User: The target is a TfoX/Sxy family protein from Streptomyces.

Target sequence: MTPDELFDRVADKLTPLEVSTGKLFGKRALKVHGKAFACLKGDYLAFKLGEGTPAHTKALALPGSELFDASGKNQPFKDWVAVPQTHADQWLRLSKTALKTLTP

Starting minibinder: QNLFKFFGAGSPLFRRLYELMMDIFADPDGDPDDEDEFEMLVEWYRDESGGPVSKDTKEIIREMYREAYREAKKKQ

A model of the two together, with the target as the first chain:
Amino acid sequence: MTPDELFDRVADKLTPLEVSTGKLFGKRALKVHGKAFACLKGDYLAFKLGEGTPAHTKALALPGSELFDASGKNQPFKDWVAVPQTHADQWLRLSKTALKTLTP
Amino acid sequence: QNLFKFFGAGSPLFRRLYELMMDIFADPDGDPDDEDEFEMLVEWYRDESGGPVSKDTKEIIREMYREAYREAKKKQ
């Protein structure tokens, strides 16, 4: 299954939570009320989990995960964790976690 | 051309930020008024600078963001 198909499946399951698809830095993203919380780059789905949170630490510990390096030139956005497709079974859960961080 | 206005005296971090923007925007089909993108770039700068981002600095970053987006669109 392609990264785009896996992304589509996650997005479809999140529709009841008012999540829509959009773009962030020209990449497909999951958004709620105009705010992006997940971003697809290649075969990674990156999640806005917040540096220093337990969710961020746990996601970063998944093998092959890394801070979200949108440019590919080692200048990552530290609040975001990119999780490889090998853990796509965790993508829905991680998306819901990231979604909850956007509640003020 | 307009890049020089962002690289004034003593700001090599602005140069790194602009290069990041140009690398990210190299092939984008995005929204140049995306506040989410802008705020992520401000947070990146804050993390790298190690201190608070002043109002004046935030205004410079916004100008850089708009200029980088215009430059990326020219190359499409």

Every structure and outcome here reflects a computed view of the interface, not a laboratory measurement.

Say we put D29→W/E37→Y/M40→Y/D47→Y into the binder. D29 grazes target K23, E37 meets target L24 and F25, M40 rests on target L24, F25, F77 and W80, and D47 lies near target E51. Predicted gain, loss, or no real change in binding?

Expert: A large predicted loss. The variant cannot be placed reliably on the target. Tyrosines at 37 and 40 may crowd the interface, but the four mutations cannot be judged separately.

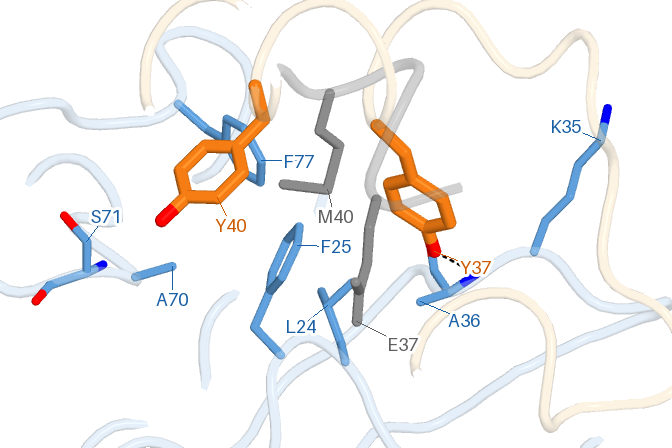
Binder M40→Y and E37→Y near target L24, F25 and F77, with old side chains gray, new ones orange and target residues blue. Throughout, dashed lines are the polar contacts of just the one model drawn; a bond that most other predictions lack is treated as absent in the text.

User: Report the expected binding outcome of W44→T, in helix 3, where the tryptophan lies against target F77.

Expert: Likely much impaired relative to the working design, still the starting sequence. No dependable bound arrangement emerges. Threonine is small and polar, and probably cannot replace the broad aromatic surface that covers F77.

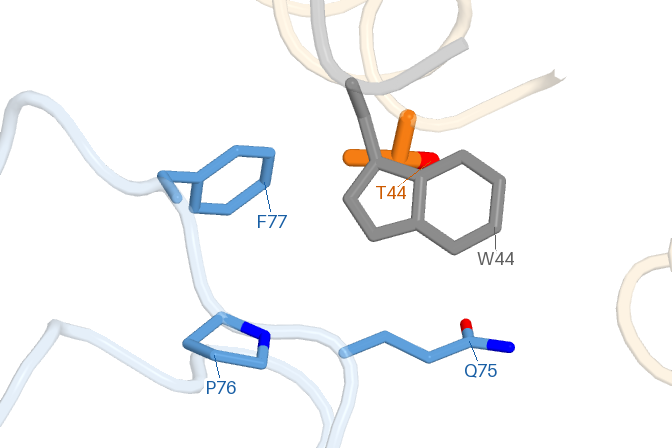
Binder W44→T beside target Q75, P76 and F77.

User: Could you estimate whether M40→F alone strengthens, weakens or preserves binding? This helix 3 methionine touches target L24, F25, F77 and W80.

Expert: Weakens, by this estimate. Phenylalanine reaches the same residues, but despite some new contacts elsewhere, binder F25 loses target F25 and binder L41 loses target F77. The rigid ring may push its neighbors out of place.

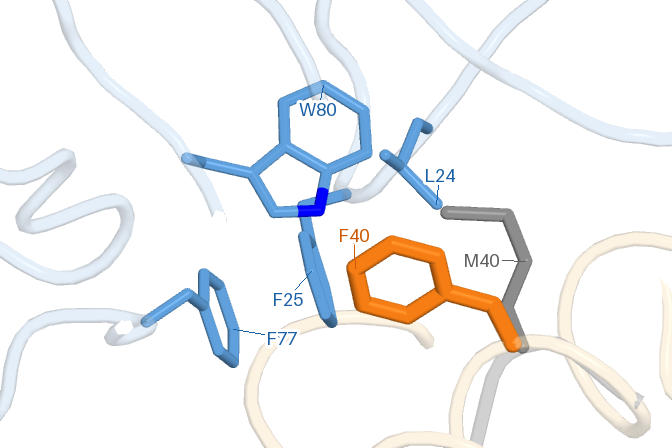
Binder M40→F among target L24, F25, F77 and W80, with the old binder overlaid on the new pose.

User: What does R16→A/D29→I/M40→F/D47→Y do to predicted affinity? R16 and D29 only brush target Q75 and K23, respectively, M40 sits in that hydrophobic patch, and D47 is near target E51.

Expert: Lowers it sharply in the prediction, leaving no trustworthy placement. M40→F is unfavorable alone, and the larger drop suggests that the other mutations add some harm, though it is unclear which.

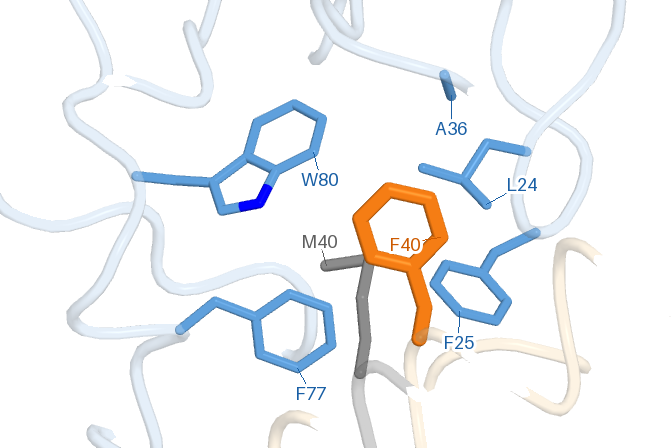
Binder M40→F near target L24, F25, A36, F77 and W80.

User: Say we introduce L20→P in helix 2, where leucine leans on target Q75. Is a gain, a loss or no real change expected?

Expert: A predicted loss. Proline hardly reaches Q75, binder I24 loses target A70, and binder L41 loses target F77. Proline lacks the backbone NH that a helix uses for hydrogen bonding, so it may distort this stretch.

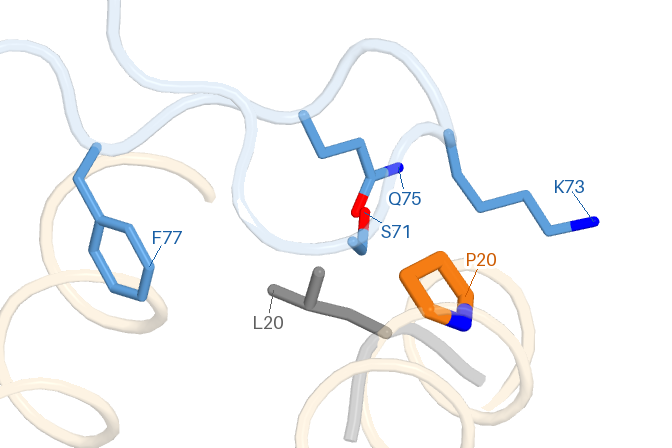
Binder L20→P near target S71, K73, Q75 and F77.

User: Report the expected outcome of I24→W. This helix 2 isoleucine contacts target F25, A70, S71 and F77.

Expert: Binding is likely impaired relative to the working design. Tryptophan keeps those partners, but binder L41 comes away from target F77. The large ring is plausibly too bulky for both helices to sit well.

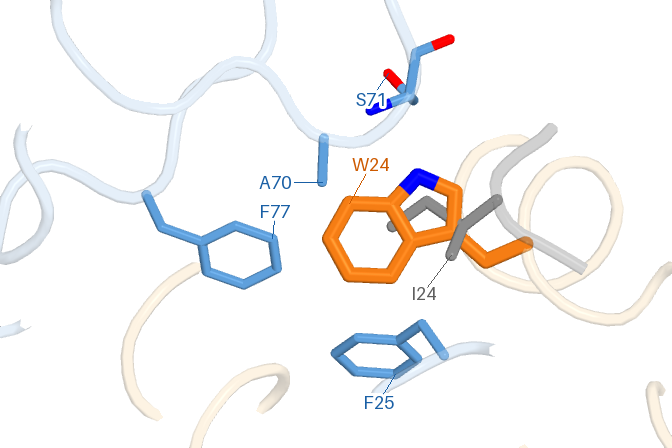
Binder I24→W against target F25, A70, S71 and F77.

User: By your best estimate, does E37→D strengthen, weaken or preserve binding? This helix 3 glutamate touches target L24 and F25 and hydrogen-bonds to the latter's backbone.

Expert: Preserves it, by this estimate, and the mutation is not kept. Aspartate retains both the contact and the hydrogen bond with target F25, so a shorter acid seems adequate. Elsewhere, salt bridges to target K31 and K48 appear while helix 2 sheds some packing.

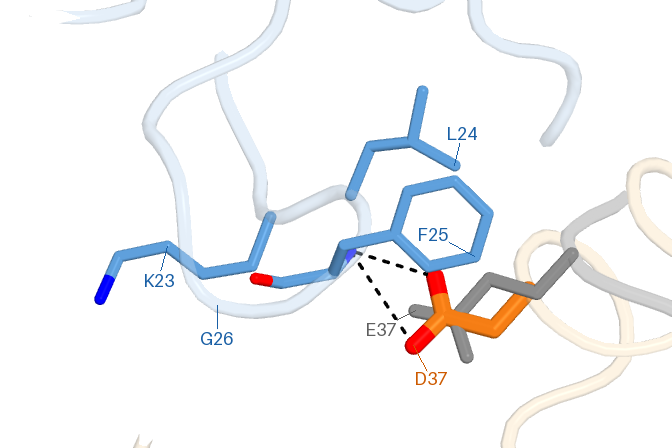
Binder E37→D beside target K23, L24, F25 and G26.

User: What does M40→I do to computed affinity? Again, the methionine sits among target L24, F25, F77 and W80.

Expert: Raises it, as modelled, and this variant becomes the working design. Isoleucine holds target L24, F25 and F77 without reaching W80. Binder L20 gains target F77, and binder E43 pairs with target K48. A compact, less flexible hydrophobe may fit this patch better than methionine or phenylalanine.

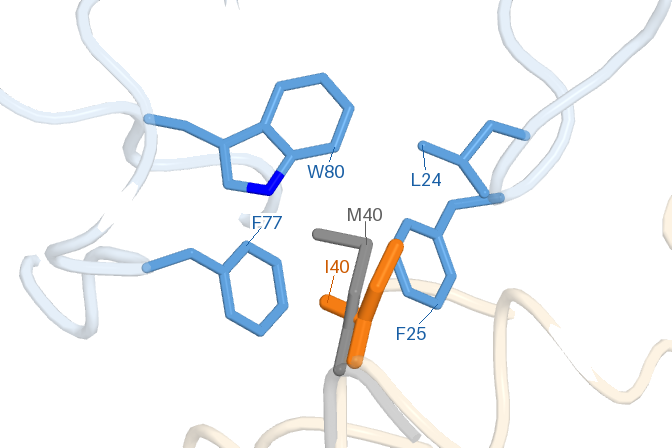
Binder M40→I among target L24, F25, F77 and W80.

User: Say we add D36→I. In helix 3, D36 lies along target K35 and hydrogen-bonds to the backbone of target A36. Predicted gain, loss, or no real change?

Expert: A loss is predicted. Isoleucine touches target K31, G34 and K35, but the hydrogen bond is gone, and binder I24 loses target A70 and S71. An acid probably suits this lysine-rich edge better than a nonpolar group.

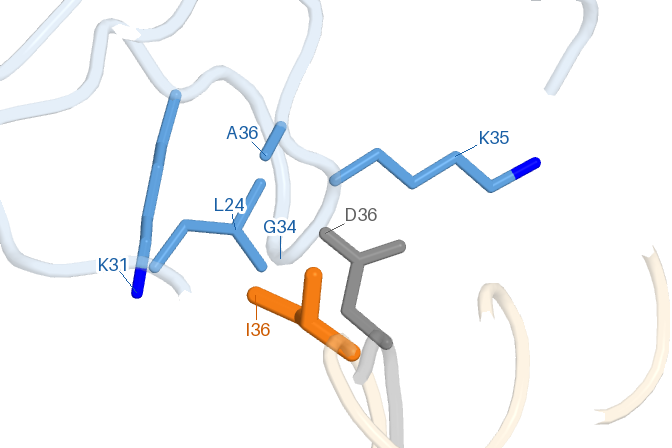
Binder D36→I near target K31, G34, K35 and A36.

User: Report the expected outcome of I24→L. In the working design, I24 meets target F25, A70 and S71.

Expert: Binding is likely improved, and the mutation joins M40→I in the working design. Leucine has the same partners, so the contacts do not readily explain the gain. Its branch lies farther from the backbone, which may favor the helix or ease the fit.

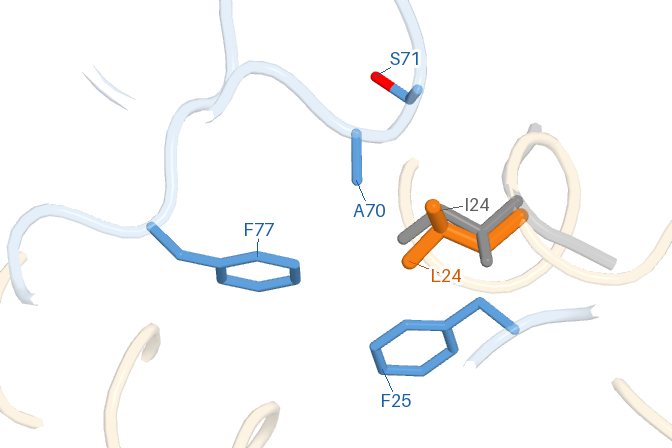
Binder I24→L against target F25, A70, S71 and F77.

User: Would you estimate that D23→E/L24→M/E37→K/I40→V strengthens, weakens or preserves binding? D23 forms a salt bridge with target K73, binder L24 meets target F25, A70 and S71, E37 bonds to the target F25 backbone, and I40 covers target L24, F25 and F77.

Expert: Weakens it greatly, by this estimate, with no convincing bound structure. Lysine's side chain cannot accept a hydrogen bond as an acid can, making E37→K a suspect, but any of the four could contribute.

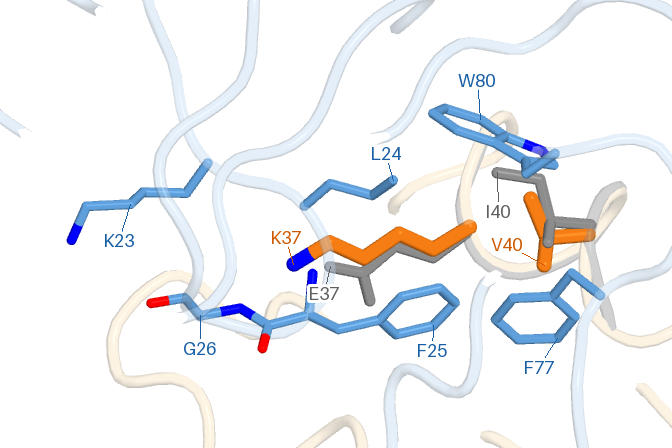
Binder I40→V and E37→K near target L24, F25, F77 and W80, with the variant overlaid on the earlier design's pose.

User: What does K55→E do to predicted affinity? This helix 4 lysine has no lasting contact with the target.

Expert: Nothing meaningful; predicted affinity holds steady, and K55 stays. Glutamate does not engage the target either, so the charge reversal is probably too remote to matter.

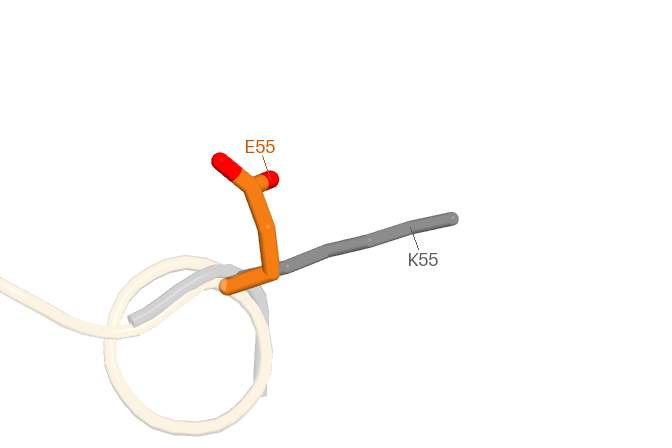
Binder K55→E, with no target residue near enough to draw.

User: Say we make L20→Y, replacing the leucine that rests on target Q75. Expected gain, loss, or no real change?

Expert: An expected loss. Tyrosine keeps that contact and hydrogen-bonds to the Q75 backbone, and salt bridges form elsewhere. However, binder R16 loses its hydrogen bond to Q75, L41 leaves target F77, and E43 parts from target K48. Accommodating the ring may cost more than the new bonds return.

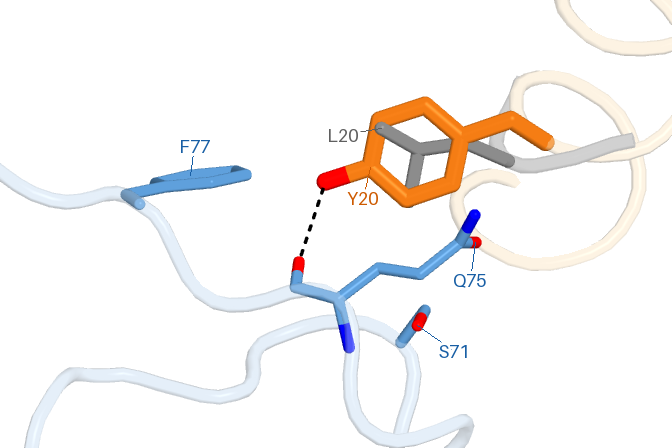
Binder L20→Y near target S71, Q75 and F77.

User: Report the expected outcome of L41→K. This helix 3 leucine touches target F25 and F77.

Expert: Binding is likely severely impaired relative to the working design. Lysine keeps only target F25, and binder L24 shifts from target F25 and A70 toward Q75. A charge beside these aromatic rings is probably costly to bury and unsettles the surrounding packing.

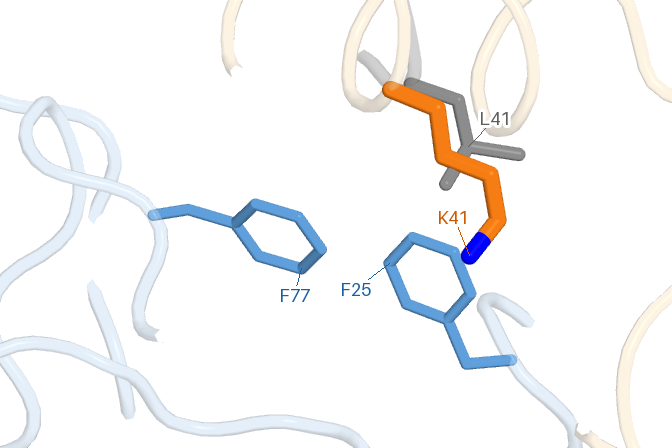
Binder L41→K beside target F25 and F77.

User: Could you estimate the effect on binding of F25→V/D29→N/G30→D/E43→D? In the binder's loop, F25 touches target F25, while D29 and G30 have no stable partners. In helix 3, E43 pairs with target K48 but sits near the like-charged target D79.

Expert: Strengthens, by this estimate, and all four enter the working design. D30 forms a salt bridge with target K23, V25 and N29 make no persistent contact, and D43 loses K48 while staying near D79. The new bridge is a plausible contributor, but no variant isolates it.

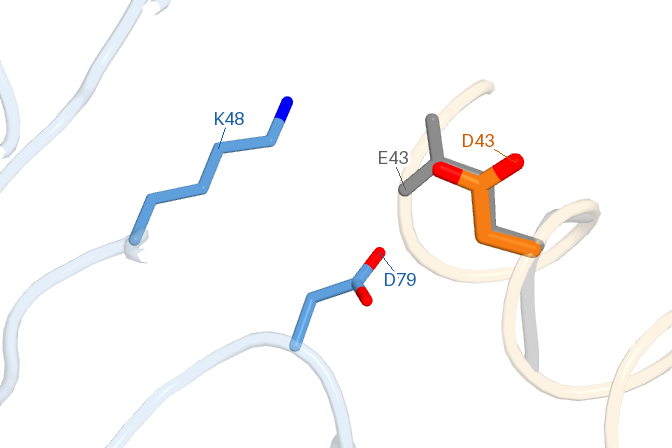
Binder E43→D near target K48 and D79.

User: What does the reversal L24→I do to modelled affinity? The leucine still contacts target F25, A70 and S71.

Expert: Lowers it, as modelled, so leucine stays. Isoleucine touches the same residues, but the bridge from binder D30 to target K23 disappears. Leucine is now favored in two backgrounds, suggesting that shape matters here even at equal size.

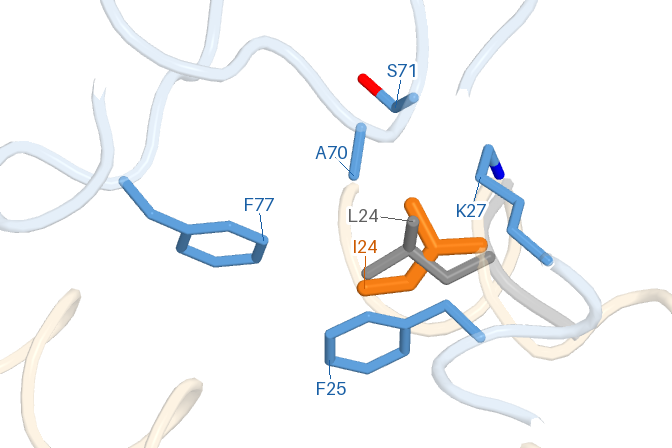
Binder L24→I near target F25, A70, S71 and F77.

User: Say we introduce E37→F, where glutamate touches target F25 and bonds to its backbone. Predicted gain, loss, or no real change?

Expert: A large predicted loss. Phenylalanine still touches target F25 but cannot make the hydrogen bond. Binder L41 also loses that residue, and D30 loses target K23. Since aspartate is tolerated here, the acidic group seems to be what counts.

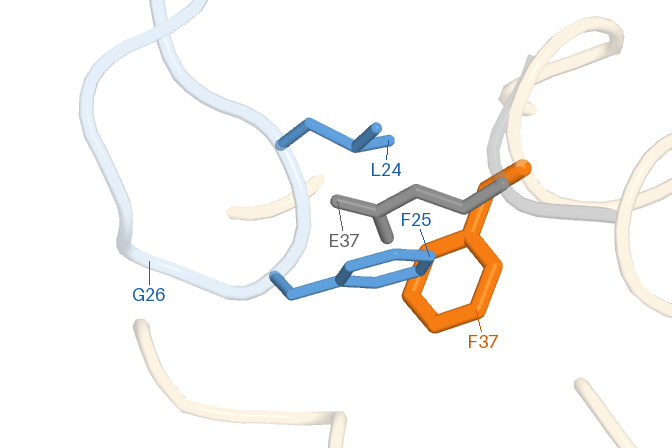
Binder E37→F beside target L24, F25 and G26.

User: Which design comes out best overall, and what does this target want from a binder?

Expert: The best carries I24→L/F25→V/D29→N/G30→D/M40→I/E43→D. It is predicted to bind far better than the start, with a confidently modelled interface.

Final sequence: QNLFKFFGAGSPLFRRLYELMMDLVADPNDDPDDEDEFEILVDWYRDESGGPVSKDTKEIIREMYREAYREAKKKQ

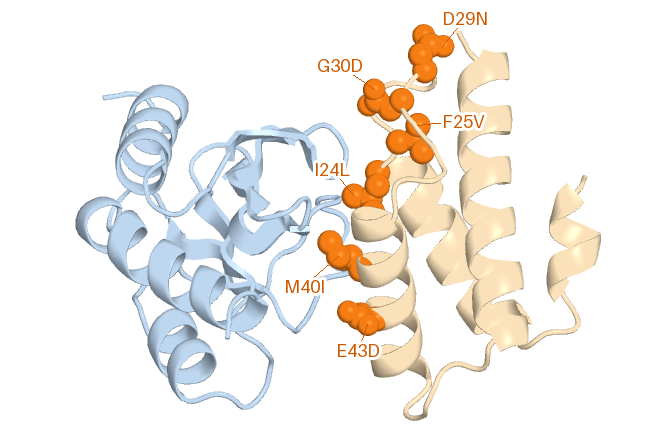
The final complex, with the target pale blue, the binder pale orange and side chains that differ from the start as orange spheres.

The predictions favor a closely fitted hydrophobic surface over target F25 and F77: leucine at binder position 24, isoleucine at 40, leucine at 41 and tryptophan at 44, with leucine at 20 against target Q75.

Around that core, they favor acids at binder positions 36 and 37, which hydrogen-bond to the target backbone at A36 and F25. In the final model, binder D23, D30, E39 and E48 also pair with target K73, K23, K35 and K78, respectively, though none of these positions is mutated alone.

The predictions argue against aromatic rings at binder positions 20, 24, 37 and 40, proline at 20, a nonpolar replacement at 36, a positive charge at 41 and a small polar residue at 44. They favor side chains that fit without displacing their neighbors, even over larger ones that add contacts.